Engineer: A lone arginine borders a largely hydrophobic stretch of this site, on an AraC-binding-like domain-containing protein from Methylobacteriaceae. The binder is a three-helix minibinder of 76 residues.

Target sequence: MKTVFSTEHIHPRERFAFWHDVARKDVVDHESTPVCRNTFHAELRAGSVGDIGLVSFQNSDMAVSHTRRHIAHANIDELFICRQSGGQIALEQDGRNVVLEAGDITLNDPALPYGARFSKGSEVLMLKIPRQLLKARLGKAREMTARAIKPGTTETGLLSATLAMLPQHTDD

Starting binder: NEEFEELIEELEELKEELEEYAKKNKKKRKAIRKLLERIQQLMDILNSDGDDPEKRRSIPKFVIDVFLIALQIYFE

Folding the sequences together gives this model.
């Protein structure tokens, strides 16, 4: 994976605005509010493995909202599998609320509205899975949105480790 | 082929851990064998004479299979 955006060399007053423009395009369309604009920082890395898109982002604490307006403007043919690598995220989608800690995995469906609150030092790996790759399993997968899959068993620890190694094995 | 050597090593370690876990967990043994089968299938493809783009296209299928199997086990 390679870095496609960083606030490091941007004037502090402009960092959030530049991040917002990048994240709308390269992660998912949304609106967001930083906790503190003047200390905001973020970095985005991107890659792919075959048909699966990967984004890895770390950011200062902020709130995010993905609304019906954003959905109406997007051609959303993907489901998100997210692994929390650092910090915490509180996610609400489809009437479910979850707090994800480091190592935790969740599903996030960008065809539905959602809200998220990122803690300070939050880092997330997001897999963008084309819906056709899930086929008959898509309905089952959607029932699991905004539920925490914790790495406390061997099989879920395996899943979490499998996702964590993908950034080292991306296509170019 | 050096590109996939690190991935093959990681998959081999994962396979060994799962084999040990299967010995100790009779209840989950059948589901773990499904995971082991998927790991072996990917390793076979990566070790084959196929070209790199073809091998790389097999990784998404593996990720989805592992995800869905682990999801089934976790929420049973």
């Amino acid at each position: 994976m390679k870095t496609v955006f960083s606030t490091e060399h941007i004037h502090p007053r402009e960092r959030f605005a530049f991040w917002h423009d990048v994240a709308r395009k390269d992660v998912v369309d949304h609106e967001s509010t930083p906790v503190c604009r003047n200390t905001f920082h973020a970095e985005l890395r991107a890659g792919s493995v075959g048909d699966i898109g990967l984004v890895s982002f770390q950011n200062s604490d902020m709130a995010v909202s993905h609304t019906r307006r954003h959905i109406a403007h997007a051609n959303i043919d993907e489901l998100f599998i997210c692994r929390q690598s650092g910090g915490q995220i509180a996610l609400e989608q489809d009437g479910r609320n979850v707090v994800l800690e480091a190592g935790d995995i969740t599903l996030n469906d960008p065809a539905l509205p959602y809200g998220a609150r990122f803690s300070k030092g939050s880092e997330v790996l997001m897999l963008k899975i084309p819906r056709q790759l899930l086929k008959a399993r898509l309905g089952k997968a959607r029932e699991m949105t905004a539920r925490a899959i914790k790495p406390g068993t061997t099989e879920t620890g395996l899943l979490s480790a499998t996702l964590a190694m993908l950034p080292q094995h991306t296509d170019d | 082929n050096e590109e996939f050597e690190e991935l093959i090593e990681e998959l081999e370690e994962l396979k060994e851990e799962l084999e040990e876990y299967a010995k100790k967990n009779k209840k989950k043994r059948k589901a773990i064998r499904k995971l082991l089968e998927r790991i072996q299938q990917l390793m076979d493809i990566l070790n084959s004479d196929g070209d790199d783009p073809e091998k790389r296209r097999s990784i998404p299928k593996f990720v989805i299979d592992v995800f869905l199997i682990a999801l089934q086990i976790y929420f049973e």

Analyst: All structures and binding outcomes here are computer predictions, not measurements. Binder helix 3 supplies most of the interface, while helix 1 lies along target T154, L158 and M165. Each mutant is compared with the reference, the best design so far.

Engineer: Binder L68, in helix 3, rests against that arginine, target R137. Would L68Y hurt the binder's grip?

Analyst: No, predicted binding holds steady, so the reference stays. The tyrosine touches target L134, R137 and A141 and hydrogen-bonds to the R137 backbone, while binder L71 loses target M144. The gains and the loss may cancel.

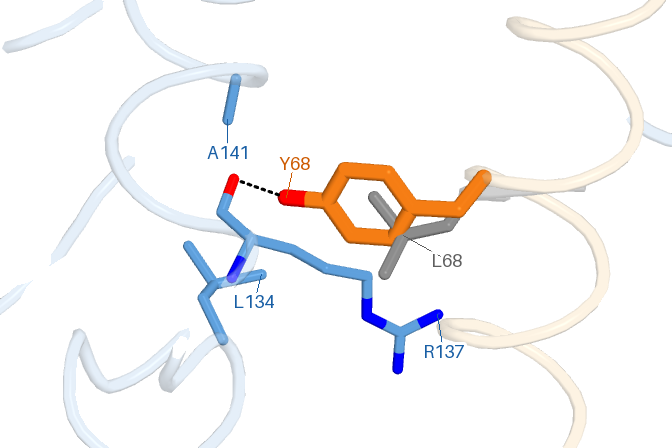
L68Y beside target L134, R137 and A141, with the old side chain gray, the new one orange and target residues blue. Dashes in these pictures mark polar contacts in a single prediction; the text goes by what most predictions agree on, which may be fewer bonds.

Engineer: Also in helix 3, F67 contacts target I81, L107 and L159, and I73 meets target E155. Is binding impaired by F67W+I73R?

Analyst: Yes, predicted binding is severely impaired, and no reliable pose emerges. Tryptophan may be too bulky for that hydrophobic pocket, but its effect cannot be separated from the arginine's.

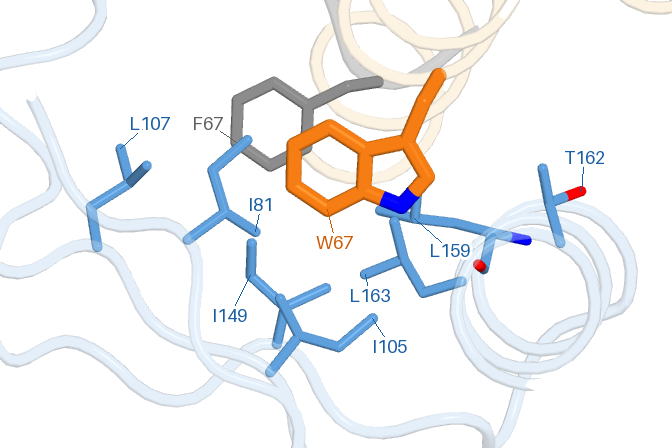
F67W laid onto the earlier design's pose, among target I81, L107, I149 and L159.

Engineer: Near the end of helix 3, Y74 touches target I149 and T156 and hydrogen-bonds to the K150 backbone. Does Y74I bind less well than the reference?

Analyst: Yes, less well in the prediction. Isoleucine keeps only target T156, and binder F75 loses target R147 and I149. The ring's reach and its hydroxyl probably help seat this end of the helix.

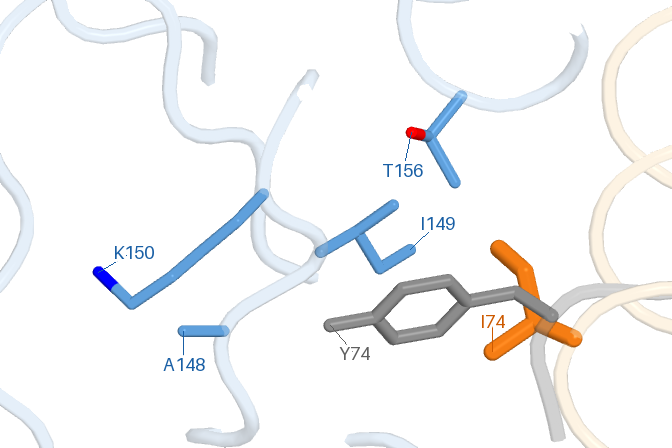
Y74I with target A148, I149, K150 and T156.

Engineer: Back to binder L68, against target R137. If L68D were the only difference from the reference, would binding remain the same?

Analyst: Yes, it is expected to stay about the same, and leucine remains. Aspartate forms a salt bridge with R137, and binder E10 gains a hydrogen bond to target H169, but binder F75 loses target R147 and I149. Pairing the charges brings no evident net benefit.

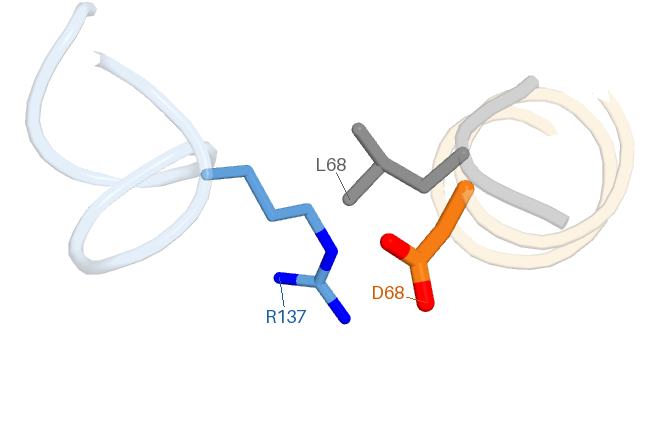
L68D next to target R137.

Engineer: P60, early in binder helix 3, sits against target V49, G50 and I52. After P60A, how well does this binder bind?

Analyst: Better than before, by prediction, so this mutant becomes the reference. Alanine keeps target V49 and I52, binder I64 gains target I52, and binder L68 gains target L134 and L138. Alanine restores the backbone NH that proline lacks, which may let the helix settle more regularly.

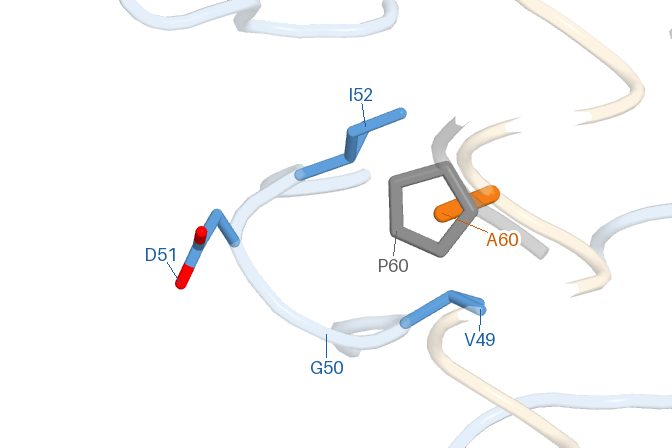
P60A with target V49, G50, D51 and I52.

Engineer: R56, at the start of helix 3, touches target T170 and D171 and hydrogen-bonds to the T170 backbone. Would R56L hurt the grip?

Analyst: Yes, it would weaken predicted binding. Leucine retains only the contact with target D171. A long, positive hydrogen-bond donor probably suits this acidic loop better than a hydrocarbon does.

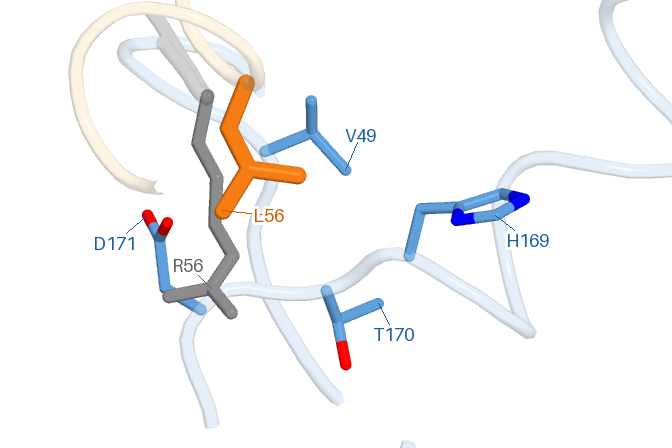
R56L near target V49, H169, T170 and D171.

Engineer: In helix 1, L14 leans on target L158. Is binding impaired by L14K?

Analyst: No, modelled binding is preserved, and the reference is unchanged. Lysine still touches target L158, plausibly through the hydrocarbon part of its side chain. Elsewhere contacts are traded: binder F4 gains target H169, for example, while binder R56 loses its hydrogen bond to target T170.

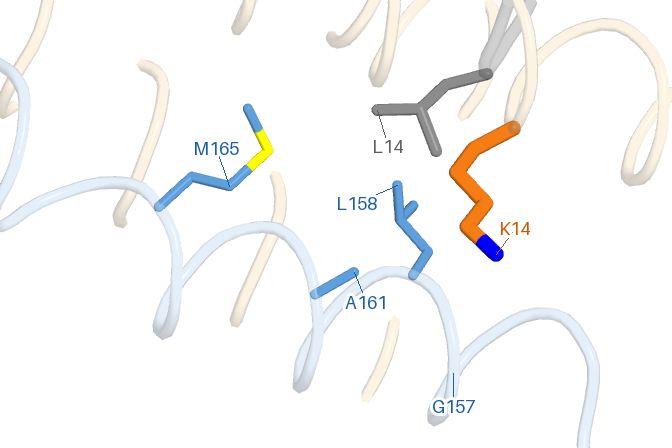
L14K with target G157, L158, A161 and M165.

Engineer: Binder F67 now contacts target I81 and L159. Does F67I bind less well than the reference?

Analyst: No, it is predicted to bind about as well, and phenylalanine stays. Isoleucine reaches the same two residues, which suggests that the pocket accepts a hydrophobic side chain without a ring.

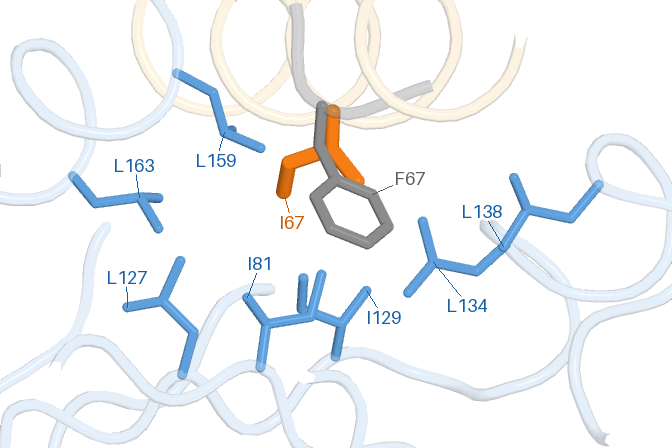
F67I among target I81, L127, I129 and L159.

Engineer: E3, in the binder's opening loop, grazes target Q168 and H169, while binder R56 holds target T170 and D171. With E3D+R56V as the only difference, would binding remain the same?

Analyst: No, it is predicted to decrease. Aspartate only brushes target H169, and valine touches target V49 in place of the acidic loop. Losing the arginine is the likelier cause, given R56L, though E3D may contribute.

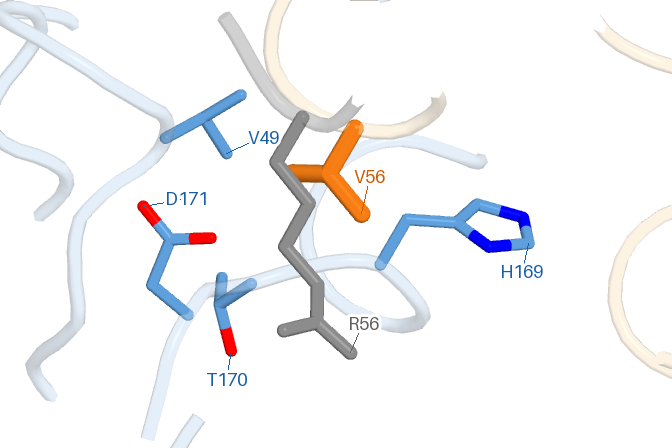
R56V near target V49, H169, T170 and D171.

Engineer: L18, in helix 1, touches target T154 in the reference. How well does the binder bind after L18I?

Analyst: Probably less well, the prediction says. Isoleucine contacts target L158 instead, binder R56 loses its hydrogen bond to target T170, and binder L68 loses target L138. Branching near the backbone may disturb how the helices sit.

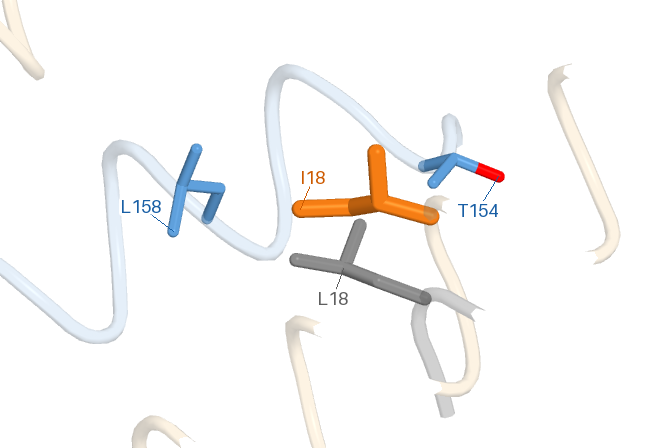
L18I with target T154 and L158.

Engineer: Binder L68 now lies against target L134, R137 and L138. Would L68M hurt the grip?

Analyst: No, binding is expected to hold steady, and the mutation is not kept. Methionine touches target R137 and A141, while binder Y74 loses a hydrogen bond to the target A148 backbone. With tyrosine and aspartate also tolerated, this position looks permissive.

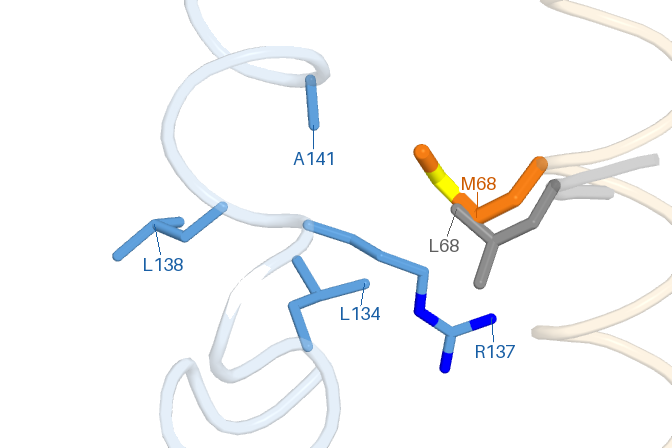
L68M beside target L134, R137, L138 and A141.

Engineer: I64, midway along helix 3, nestles against target I52 and L133. Is binding impaired by I64T?

Analyst: Yes, computed binding is impaired. Threonine keeps target L133 but loses I52. It is probably too small and polar for this hydrophobic patch.

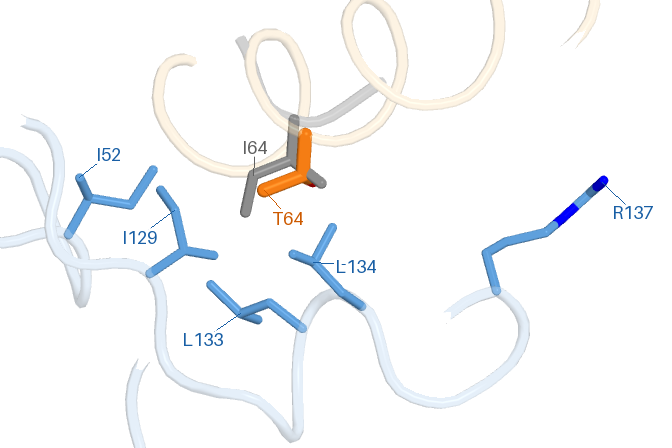
I64T with target I52, I129, L133 and L134.

Engineer: In helix 3, F62 touches target T162, and F67 meets target I81 and L159. Does F62Y+F67R bind less well than the reference?

Analyst: Yes, far less well by prediction, with no dependable placement on the target. Burying arginine's charge in a hydrophobic pocket is the likely problem, although neither mutation appears alone.

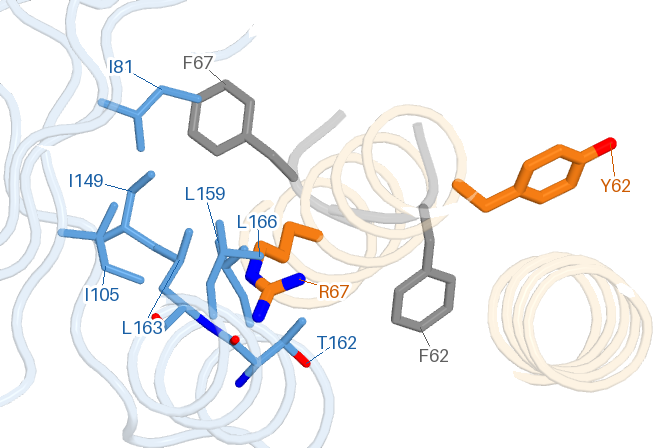
F62Y+F67R laid onto the earlier design's pose, among target I81, L159, T162 and L166.

Engineer: Binder E3 skims target Q168 and H169, and A70, in helix 3, rests on target L159. Would binding remain the same with E3R+A70K?

Analyst: No, predicted binding would fall sharply. Arginine makes only glancing contact with target H169 and T170, while lysine lies against target T156 and L159. Binder D65 loses its salt bridge to target R137, and binder L68 loses target L134 and L138. A long, charged residue at position 70 may unseat helix 3, but the pair leaves that uncertain.

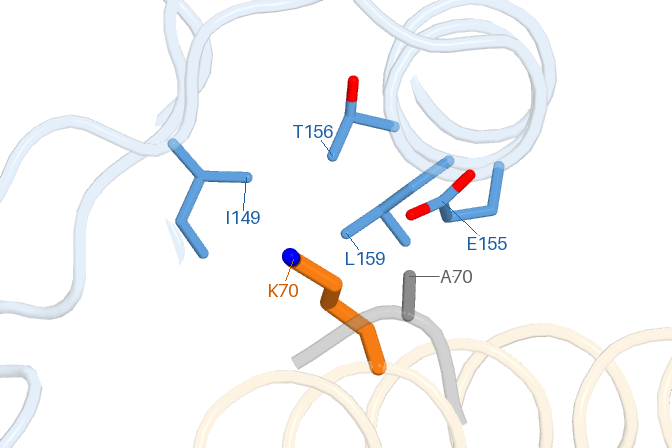
A70K with target I149, E155, T156 and L159.

Engineer: Binder L14 still leans on target L158. After L14Y, how well does this binder bind?

Analyst: Far better than before in the prediction, and this becomes the reference. Tyrosine covers target G157, L158 and A161 and hydrogen-bonds to the G157 backbone. The pose shifts, bringing binder L11 onto target M165, while contacts such as binder Y21 with target T154 disappear. Glycine probably leaves room for a flat ring and exposes backbone to the hydroxyl, a fit that neither leucine nor lysine offers.

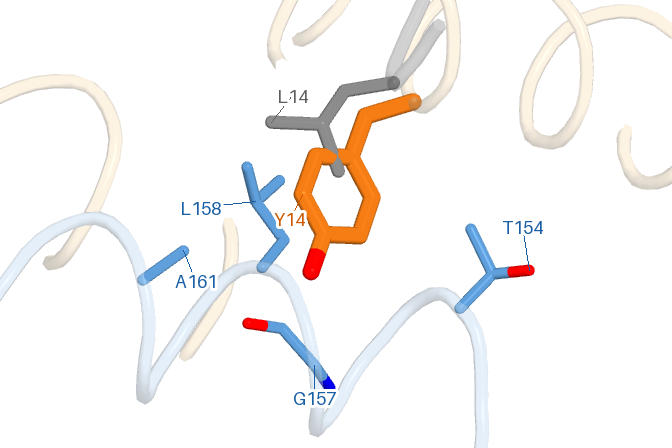
L14Y with target T154, G157, L158 and A161, the old binder laid onto the new pose.

Engineer: Binder E3 now has no consistent target contact, and A70 still rests on target L159. Would E3I+A70V hurt the grip?

Analyst: No, it is predicted to improve it, and both mutations enter the reference. Valine touches target E155 as well as L159, while isoleucine just grazes target H169. The pose shifts again, with binder E6 and E10 replacing L11 against target M165. Valine may fill space that alanine leaves, without lysine's length or charge, but neither mutation can take sole credit.

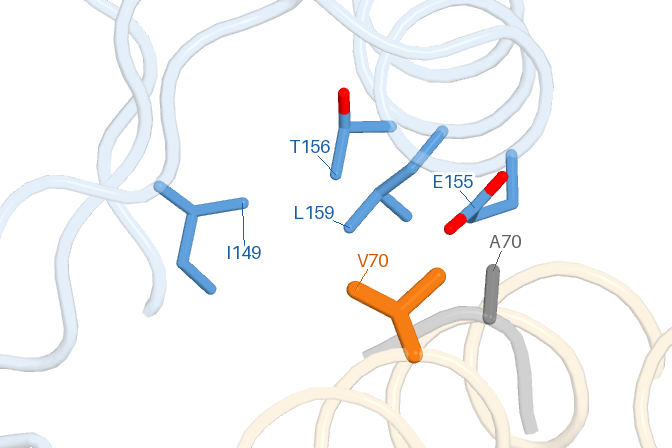
A70V with target I149, E155, T156 and L159, the old binder laid onto the new pose.

Engineer: E17, in helix 1, makes only faint contact with target T154. Is binding impaired by E17R?

Analyst: No, predicted binding is preserved, and the reference stands. Arginine's contact with T154 is equally faint, so the position is probably too peripheral for its charge to matter.

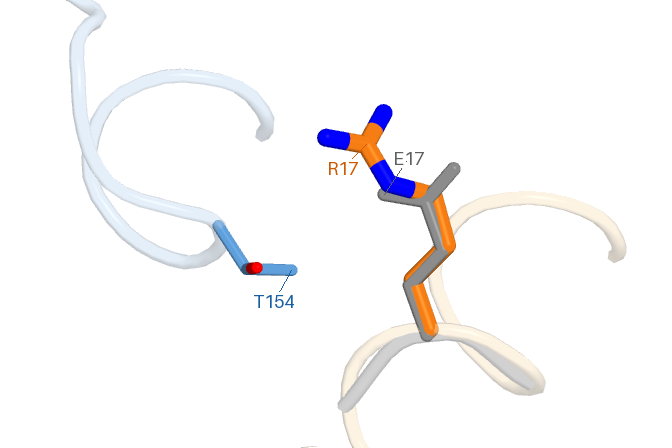
E17R near target T154.

Engineer: Which design comes out best overall?

Analyst: The one carrying E3I+L14Y+P60A+A70V. It is predicted to bind far better than the start, with a confidently modelled interface.

Final binder: NEIFEELIEELEEYKEELEEYAKKNKKKRKAIRKLLERIQQLMDILNSDGDDPEKRRSIAKFVIDVFLIVLQIYFE

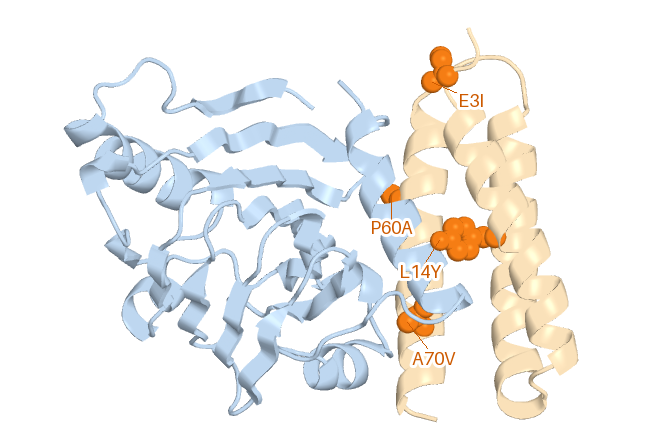
The whole final complex, with the target pale blue, the binder pale orange and side chains that differ from the start as orange spheres.

Engineer: What does this target want from a binder?

Analyst: The predictions favor a hydrophobic face on helix 3. That means alanine over proline at binder position 60, isoleucine over threonine at 64 against target I52, and phenylalanine or isoleucine at 67 against target I81 and L159. A compact hydrophobe seems to suit 70, though valine's gain comes paired with E3I.

Around that face, they favor side chains that can both pack and hydrogen-bond: tyrosine at binder position 14 over target G157, which gives the largest gain, arginine at 56 beside target D171, and tyrosine at 74. Leucine is preferred to isoleucine at 18, while 68 and 17 tolerate the changes tried. The steepest predicted losses come with tryptophan or arginine at 67 and lysine at 70. All three occur in double mutants, but together they argue against excess bulk or charge near target L159.